Biochemist: The target is a putative bacterial endonuclease, with this sequence: MFTVYVLHCPSYNKIYIGFTSDLESRLKSHNIFASKGWTIKFRPWVLIYTEEYTSKAEAMKREKNFKGAKGRAEIWNMIKLRKDN

The starting binder is: QLLSALDLFNRVLYLLAQEAIKAIRKGGKVNEKQLENLYEAVAVTEPRYLKKYKKIFDEFIKLYEEAIKQ

Here is the predicted structure of the unmutated complex.
């Protein structure tokens, strides 16, 4: 099982798009345990979106699509809708 | 999708908060930076969807503020 996920950092208004075979471990790393990497600079992160795939190749393709202009626009719309609630 | 993401995220924080409470009450070594990171993540999470985990989040916040954040 592979998960494509999106994080939002409210304090800096940043997004992070990734995929993983172990989402819980990856979330713990991003927010708490990692000592290196881009995401530690902008903690805390909120998980705002997930999609699950049985194929690694499909998850990788979806992640790449989300990182494009249309995909990122979709993500920012999700964030806007969360703020309005 | 959003509800699933929120529930999953809250569950991860809940499990970490339970372990943090145990560590703080035990009085042994704690990694203060990791506890601070957890505190910030719990604080940024909107409690609106945290009903089933709220008691543990509230306990962790109180304990952290009393024992660590002086």
């Amino acid at each position: 099982m592979f998960t494509v996920y999106v994080l939002h950092c409210p304090s800096y208004n940043k997004i992070y798009i990734g995929f993983t075979s172990d989402l819980e471990s990856r979330l713990k790393s991003h927010n708490i345990f990692a000592s290196k990497g881009w995401t530690i600079k902008f903690r805390p992160w909120v998980l705002i979106y997930t999609e699950e795939y049985t194929s690694k190749a499909e998850a990788m393709k979806r992640e790449k699509n989300f990182k494009g202009a249309k995909g990122r626009a979709e993500i920012w719309n999700m964030i806007k809708l969360r703020k309005d609630n | 999708q959003l509800l699933s993401a929120l529930d999953l995220f809250n569950r991860v924080l809940y499990l970490l908060a339970q372990e943090a409470i145990k560590a703080i009450r035990k009085g042994g070594k704690v990694n203060e930076k990791q506890l601070e990171n957890l505190y910030e993540a719990v604080a940024v999470t909107e409690p609106r969807y945290l009903k089933k985990y709220k008691k543990i989040f509230d306990e962790f916040i109180k304990l952290y503020e009393e024992a660590i954040k002086q």

Structural biologist: Every structure and every change in binding here is a computed prediction, and none is confirmed by measurement.

Biochemist: What happens when the binder takes Gln1 to Ser, Ser4 to Glu and Phe9 to Gln?

Structural biologist: Gln1 rests against target Tyr49, Ser4 has no stable contact, and Phe9 lies on target Val46 and Leu47. Predicted binding is essentially unchanged, so the starting design remains the template. Ser1 only grazes the target and Glu4 stays free. Gln9 keeps both partners and hydrogen-bonds to the backbone of target Trp45 and Leu47, perhaps compensating for the lost ring.

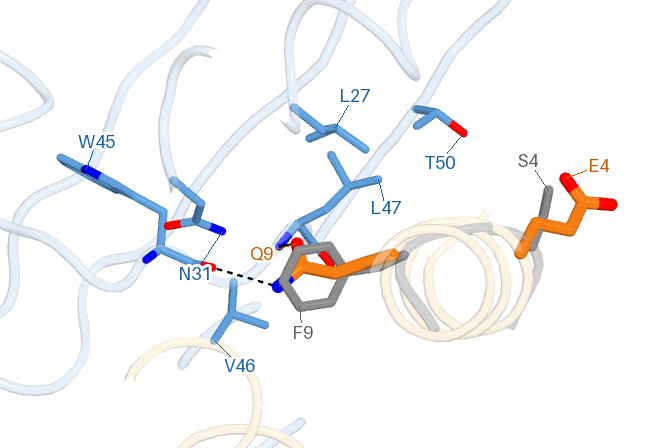
Phe9 to Gln and Ser4 to Glu near target Trp45, Val46 and Leu47, with old side chains gray, new ones orange and target residues blue. In every panel, a dashed line is a polar contact in that particular model; the text follows the consensus of the predictions, so the two can differ.

Biochemist: And Leu6 to Thr, in the first helix?

Structural biologist: Leu6 makes no lasting contact with the target, yet computed binding goes down sharply. Thr6 just brushes target Arg82, which explains little. Threonine favors helices less than leucine, so the binder's own fold may suffer.

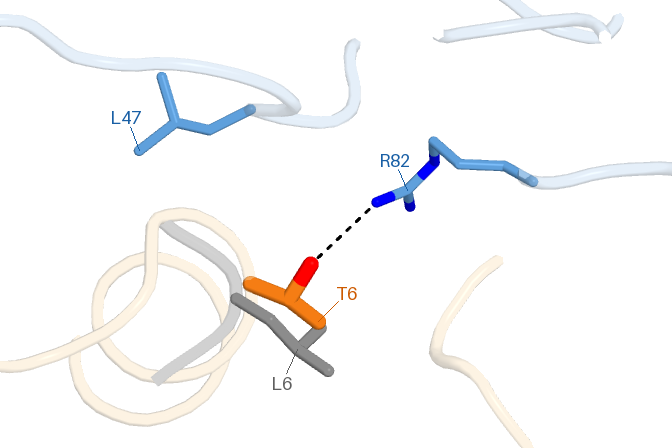
Leu6 to Thr, with target Leu47 and Arg82.

Biochemist: What about Leu38 to Val, in the second helix?

Structural biologist: Leu38 sits against target Ile32. The variant is a far poorer predicted binder. Val38 still reaches Ile32, but its shorter, branched side chain may fit less snugly or strain the helix.

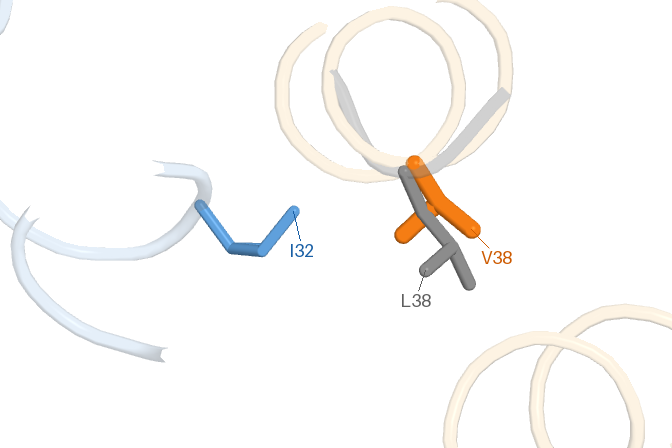
Leu38 to Val beside target Ile32.

Biochemist: Suppose we combine Val12 to Phe, Leu16 to Lys and Leu38 to Glu.

Structural biologist: Val12 touches target Glu24 and Lys28, Leu16 meets target Lys28, Ile32 and Phe33, and Leu38 shares Ile32. The predicted loss is large, and no reliable binding mode emerges. Two charges on a greasy patch could be responsible, as could the bulky ring; the edits cannot be separated.

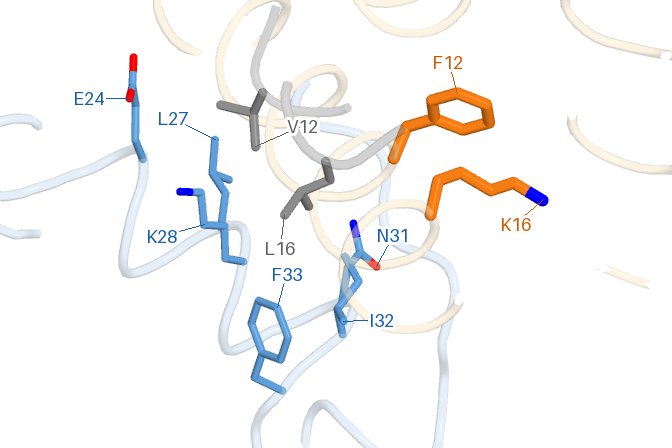
Leu16 to Lys and Val12 to Phe, laid onto the template's pose near target Glu24, Lys28, Ile32 and Phe33.

Biochemist: How does Asn37 to Val fare?

Structural biologist: Asn37 lies against target Ile32 and hydrogen-bonds to its backbone. Predicted binding is greatly reduced, and the binder's placement becomes uncertain. Valine's side chain cannot make that bond, which is the likely cost.

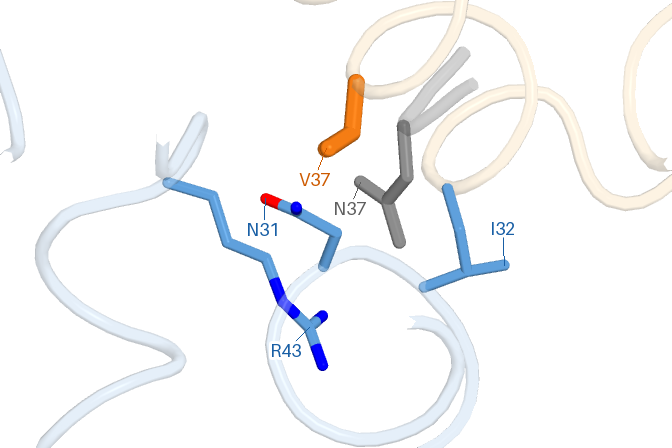
Asn37 to Val, with target Asn31, Ile32 and Arg43.

Biochemist: What does Gln34 to Phe do?

Structural biologist: Gln34, in the second helix, contacts target Ile32 and Phe33. Computed binding drops steeply, leaving no trustworthy pose. Although both partners are hydrophobic, a large nonpolar ring apparently does not suit this spot.

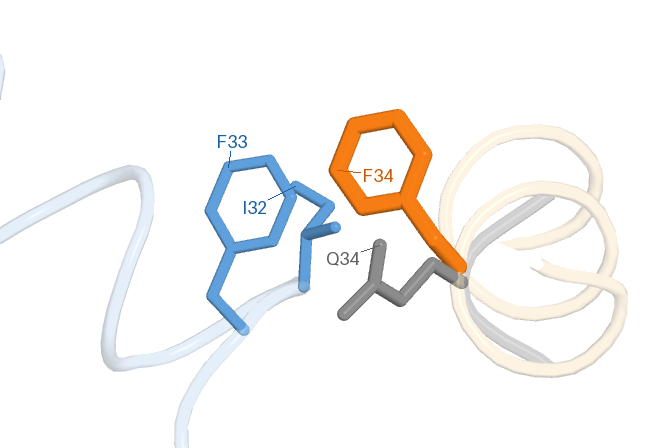
Gln34 to Phe, overlaid on the template's pose beside target Ile32 and Phe33.

Biochemist: And Gln34 to Met?

Structural biologist: That replaces the same glutamine on target Ile32 and Phe33, and it brings a large predicted loss. Met34 keeps both contacts, so they offer no explanation. Taken with phenylalanine, it suggests this position prefers some polarity.

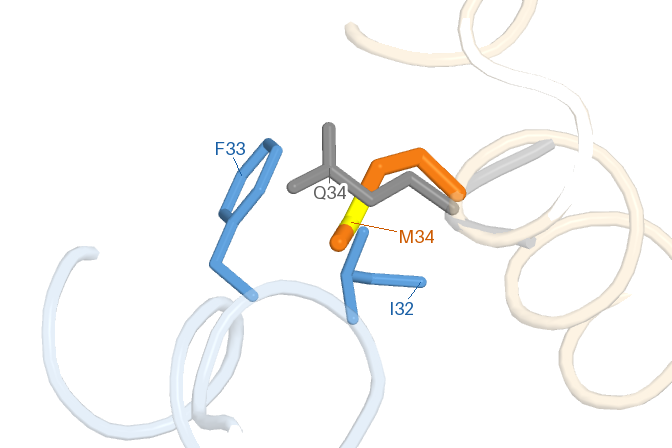
Gln34 to Met next to target Ile32 and Phe33.

Biochemist: What comes of Gln1 to Phe, Leu8 to Lys and Phe9 to Asn?

Structural biologist: On the target, Gln1 touches Tyr49, Leu8 touches Leu23 and Leu47, and Phe9 covers Val46 and Leu47. This is a much poorer predicted binder, without a dependable pose. Placing a charge between two target leucines is plausibly costly, though any of the edits could contribute.

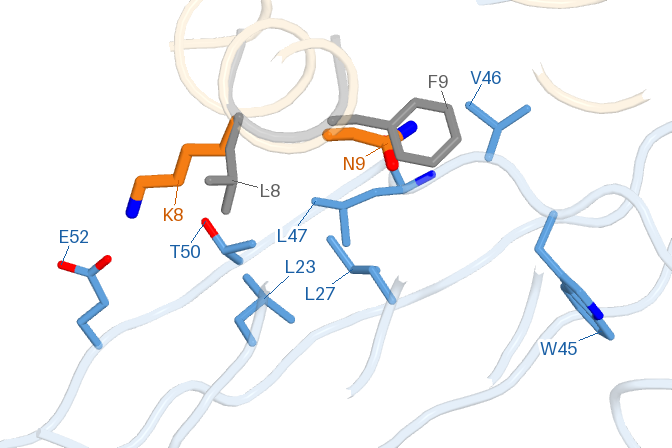
Phe9 to Asn and Leu8 to Lys, laid onto the template's pose near target Leu23, Val46 and Leu47.

Biochemist: How about Leu8 to Ile, Gln34 to His and Arg48 to Tyr?

Structural biologist: Leu8 lies on target Leu23 and Leu47, Gln34 on target Ile32 and Phe33, and the binder's loop residue Arg48 has no regular partner. Predicted binding is improved, and this variant becomes the template. Ile8 and His34 keep the same partners, Tyr48 makes no firm contact, and binder Ala41 now meets target Asn31. Keeping position 8 greasy and position 34 polar may preserve the fit, but no single edit can take the credit.

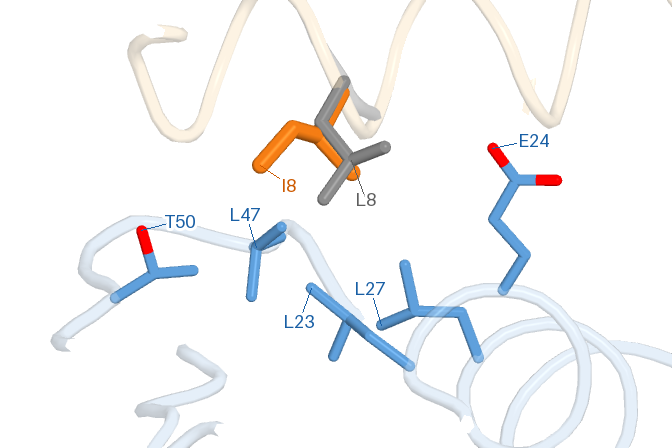
Leu8 to Ile among target Leu23, Leu27 and Leu47.

Biochemist: On that template, what about Val12 to Glu, Asn37 to Ser and Val44 to Thr?

Structural biologist: Val12 contacts target Glu24 and Lys28, Asn37 bonds to the backbone of target Ile32, and Val44 rests on target Pro10 and Pro44. Computed binding goes far down, with no convincing placement. Glu12 might repel Glu24, serine may be too short for the bond, and threonine brings polarity to the prolines. Their shares are unknown.

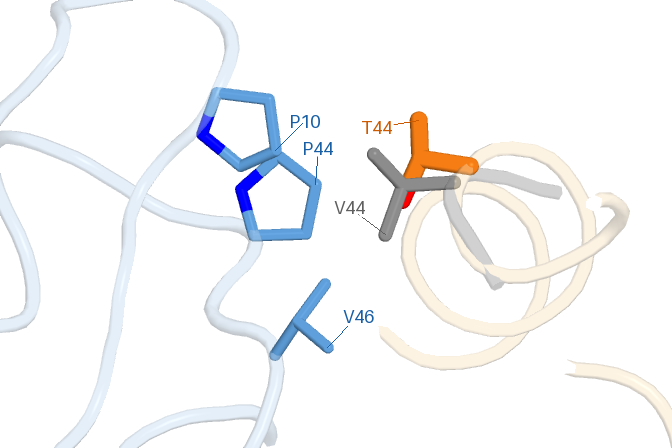
Val44 to Thr, overlaid on the template's pose near target Pro10, Pro44 and Val46.

Biochemist: And Ala41 to Val?

Structural biologist: Ala41, in the second helix, touches target Asn31. The edit gives a predicted gain and is carried into the template. Val41 keeps Asn31 and adds target Pro44, although binder Leu16 loses target Phe33. The extra methyl groups probably fill space that alanine leaves empty.

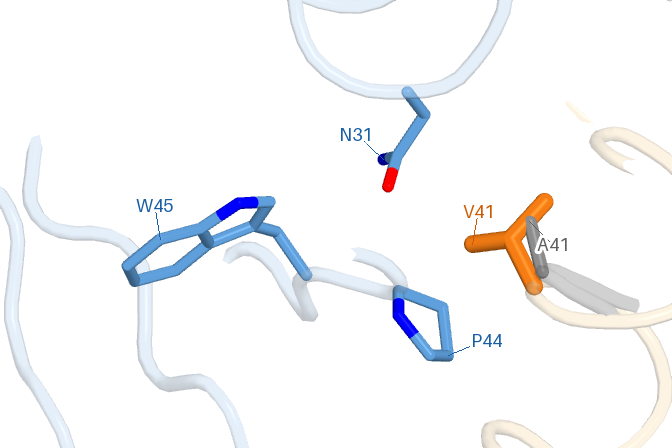
Ala41 to Val, with target Asn31, Pro44 and Trp45.

Biochemist: What follows from Phe9 to Leu?

Structural biologist: Phe9 lies across target Val46 and Leu47. With leucine, predicted binding is reduced. Leu9 keeps Val46 but trades Leu47 for target Leu27, and binder Leu16 loses target Lys28. Both phenylalanine and glutamine reach Leu47, so that contact may matter more than greasiness alone.

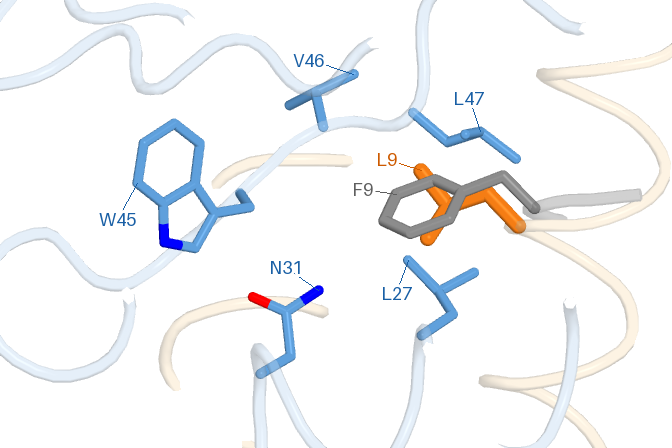
Phe9 to Leu near target Leu27, Val46 and Leu47.

Biochemist: What about Asn37 to Trp?

Structural biologist: Asn37 supplies the hydrogen bond to target Ile32's backbone. The variant is a far poorer predicted binder. Trp37 touches target Ile32 and Arg43, and binder Phe9 picks up target Leu27, but the bond is gone. As with valine, nonpolar contact seems a poor substitute.

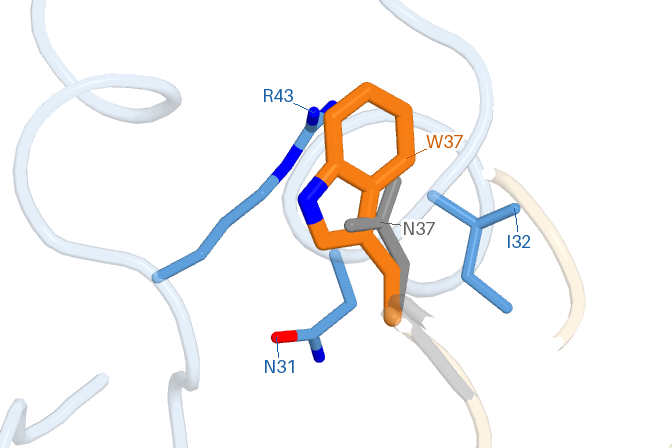
Asn37 to Trp beside target Asn31, Ile32 and Arg43.

Biochemist: Now take Val12 to Ile, Leu16 to His and Tyr48 to Trp.

Structural biologist: Val12 meets target Glu24 and Lys28, Leu16 meets target Lys28 and Ile32, and in this template Tyr48 rests on target Val46 and Arg82. Computed binding goes down. Ile12 keeps only Glu24, His16 exchanges Lys28 for target Phe33, and Trp48 keeps only Val46. Binder Glu40 also leaves target Pro44. These scattered losses may add up, with none singled out.

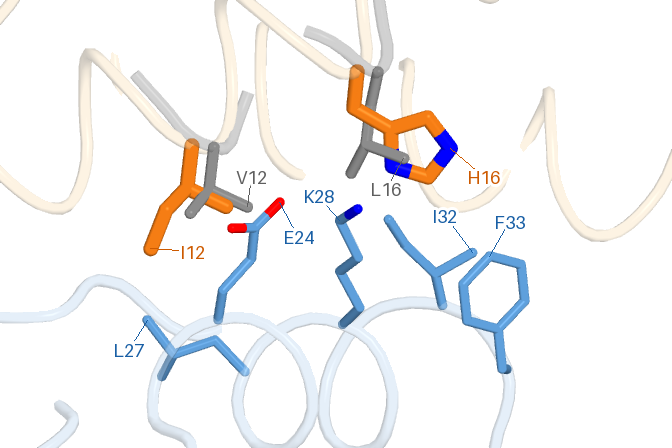
Val12 to Ile and Leu16 to His, with target Glu24, Lys28, Ile32 and Phe33.

Biochemist: How does Val44 to Tyr turn out?

Structural biologist: Binder Val44 nestles against target Pro10 and Pro44. The result is a predicted loss. Tyr44 only skims Pro44, and binder Glu40 loses that proline, while binder Thr45 and Tyr48 pick up Pro44 and Pro10 respectively. The ring is probably too large for valine's niche.

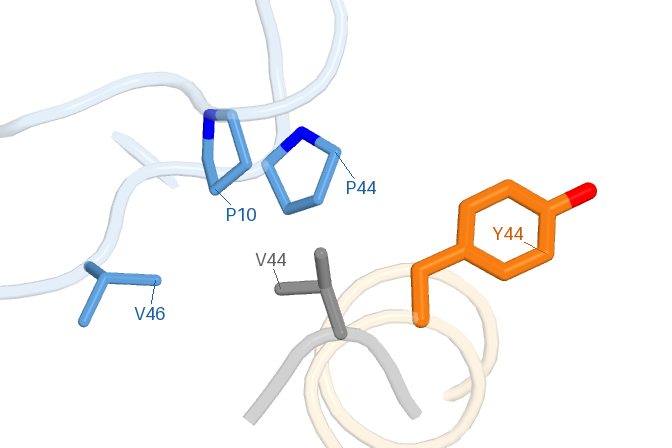
Val44 to Tyr near target Pro10, Pro44 and Val46.

Biochemist: And Ala5 to Lys?

Structural biologist: Ala5, in the first helix, sits against the target strand at Leu47, Ile48 and Tyr49. Predicted binding is sharply reduced. Lys5 makes only glancing contact with target Leu47, Tyr49 and Thr50. Binder Ile8 loses Leu47, though Phe9 gains target Leu27 and Leu16 regains target Phe33. A long, charged side chain likely prevents the helix from lying close.

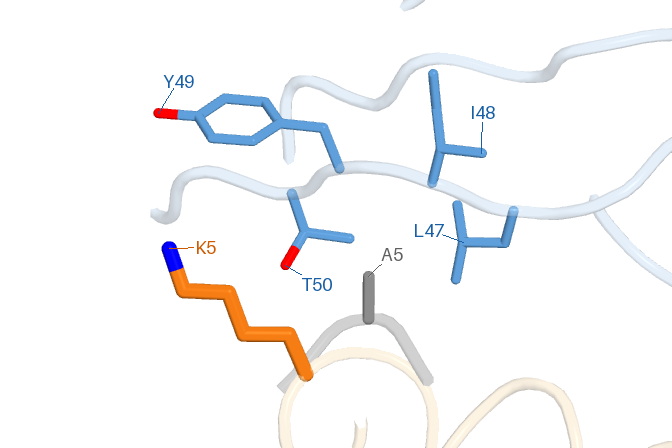
Ala5 to Lys against target Leu47, Ile48, Tyr49 and Thr50.

Biochemist: Which design comes out best overall?

Structural biologist: The template carrying Leu8 to Ile, Gln34 to His, Ala41 to Val and Arg48 to Tyr. It is a far better predicted binder than the start, with a confidently modelled interface. Its sequence is: QLLSALDIFNRVLYLLAQEAIKAIRKGGKVNEKHLENLYEVVAVTEPYYLKKYKKIFDEFIKLYEEAIKQ

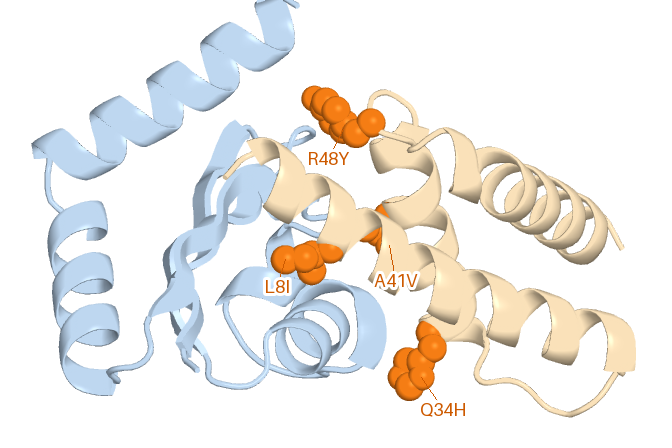
The final complex, with the target pale blue, the binder pale orange and side chains that differ from the start as orange spheres.

Biochemist: So what does this target want from a binder?

Structural biologist: The predictions favor a close, largely hydrophobic fit. In the binder's first helix, that means tiny Ala5 against the target strand, aliphatic Ile8 on target Leu23 and Leu47, and a residue such as Phe9 spanning target Val46 and Leu47. Val12 and Leu16 cover target Lys28, though they are only ever edited in combinations.

In the second helix, the predictions favor surrounding target Ile32 with polar His34 or Gln34, with Leu38, and with Asn37 for its backbone hydrogen bond. Compact valines at binder positions 41 and 44 suit target Pro44.

They weigh against a long, charged residue at binder position 5, bulk at 44, nonpolar replacements at 34 or 37, and shortening Leu6 or Leu38. Charges on the hydrophobic contacts also look unfavorable, although that evidence comes mostly from combined edits.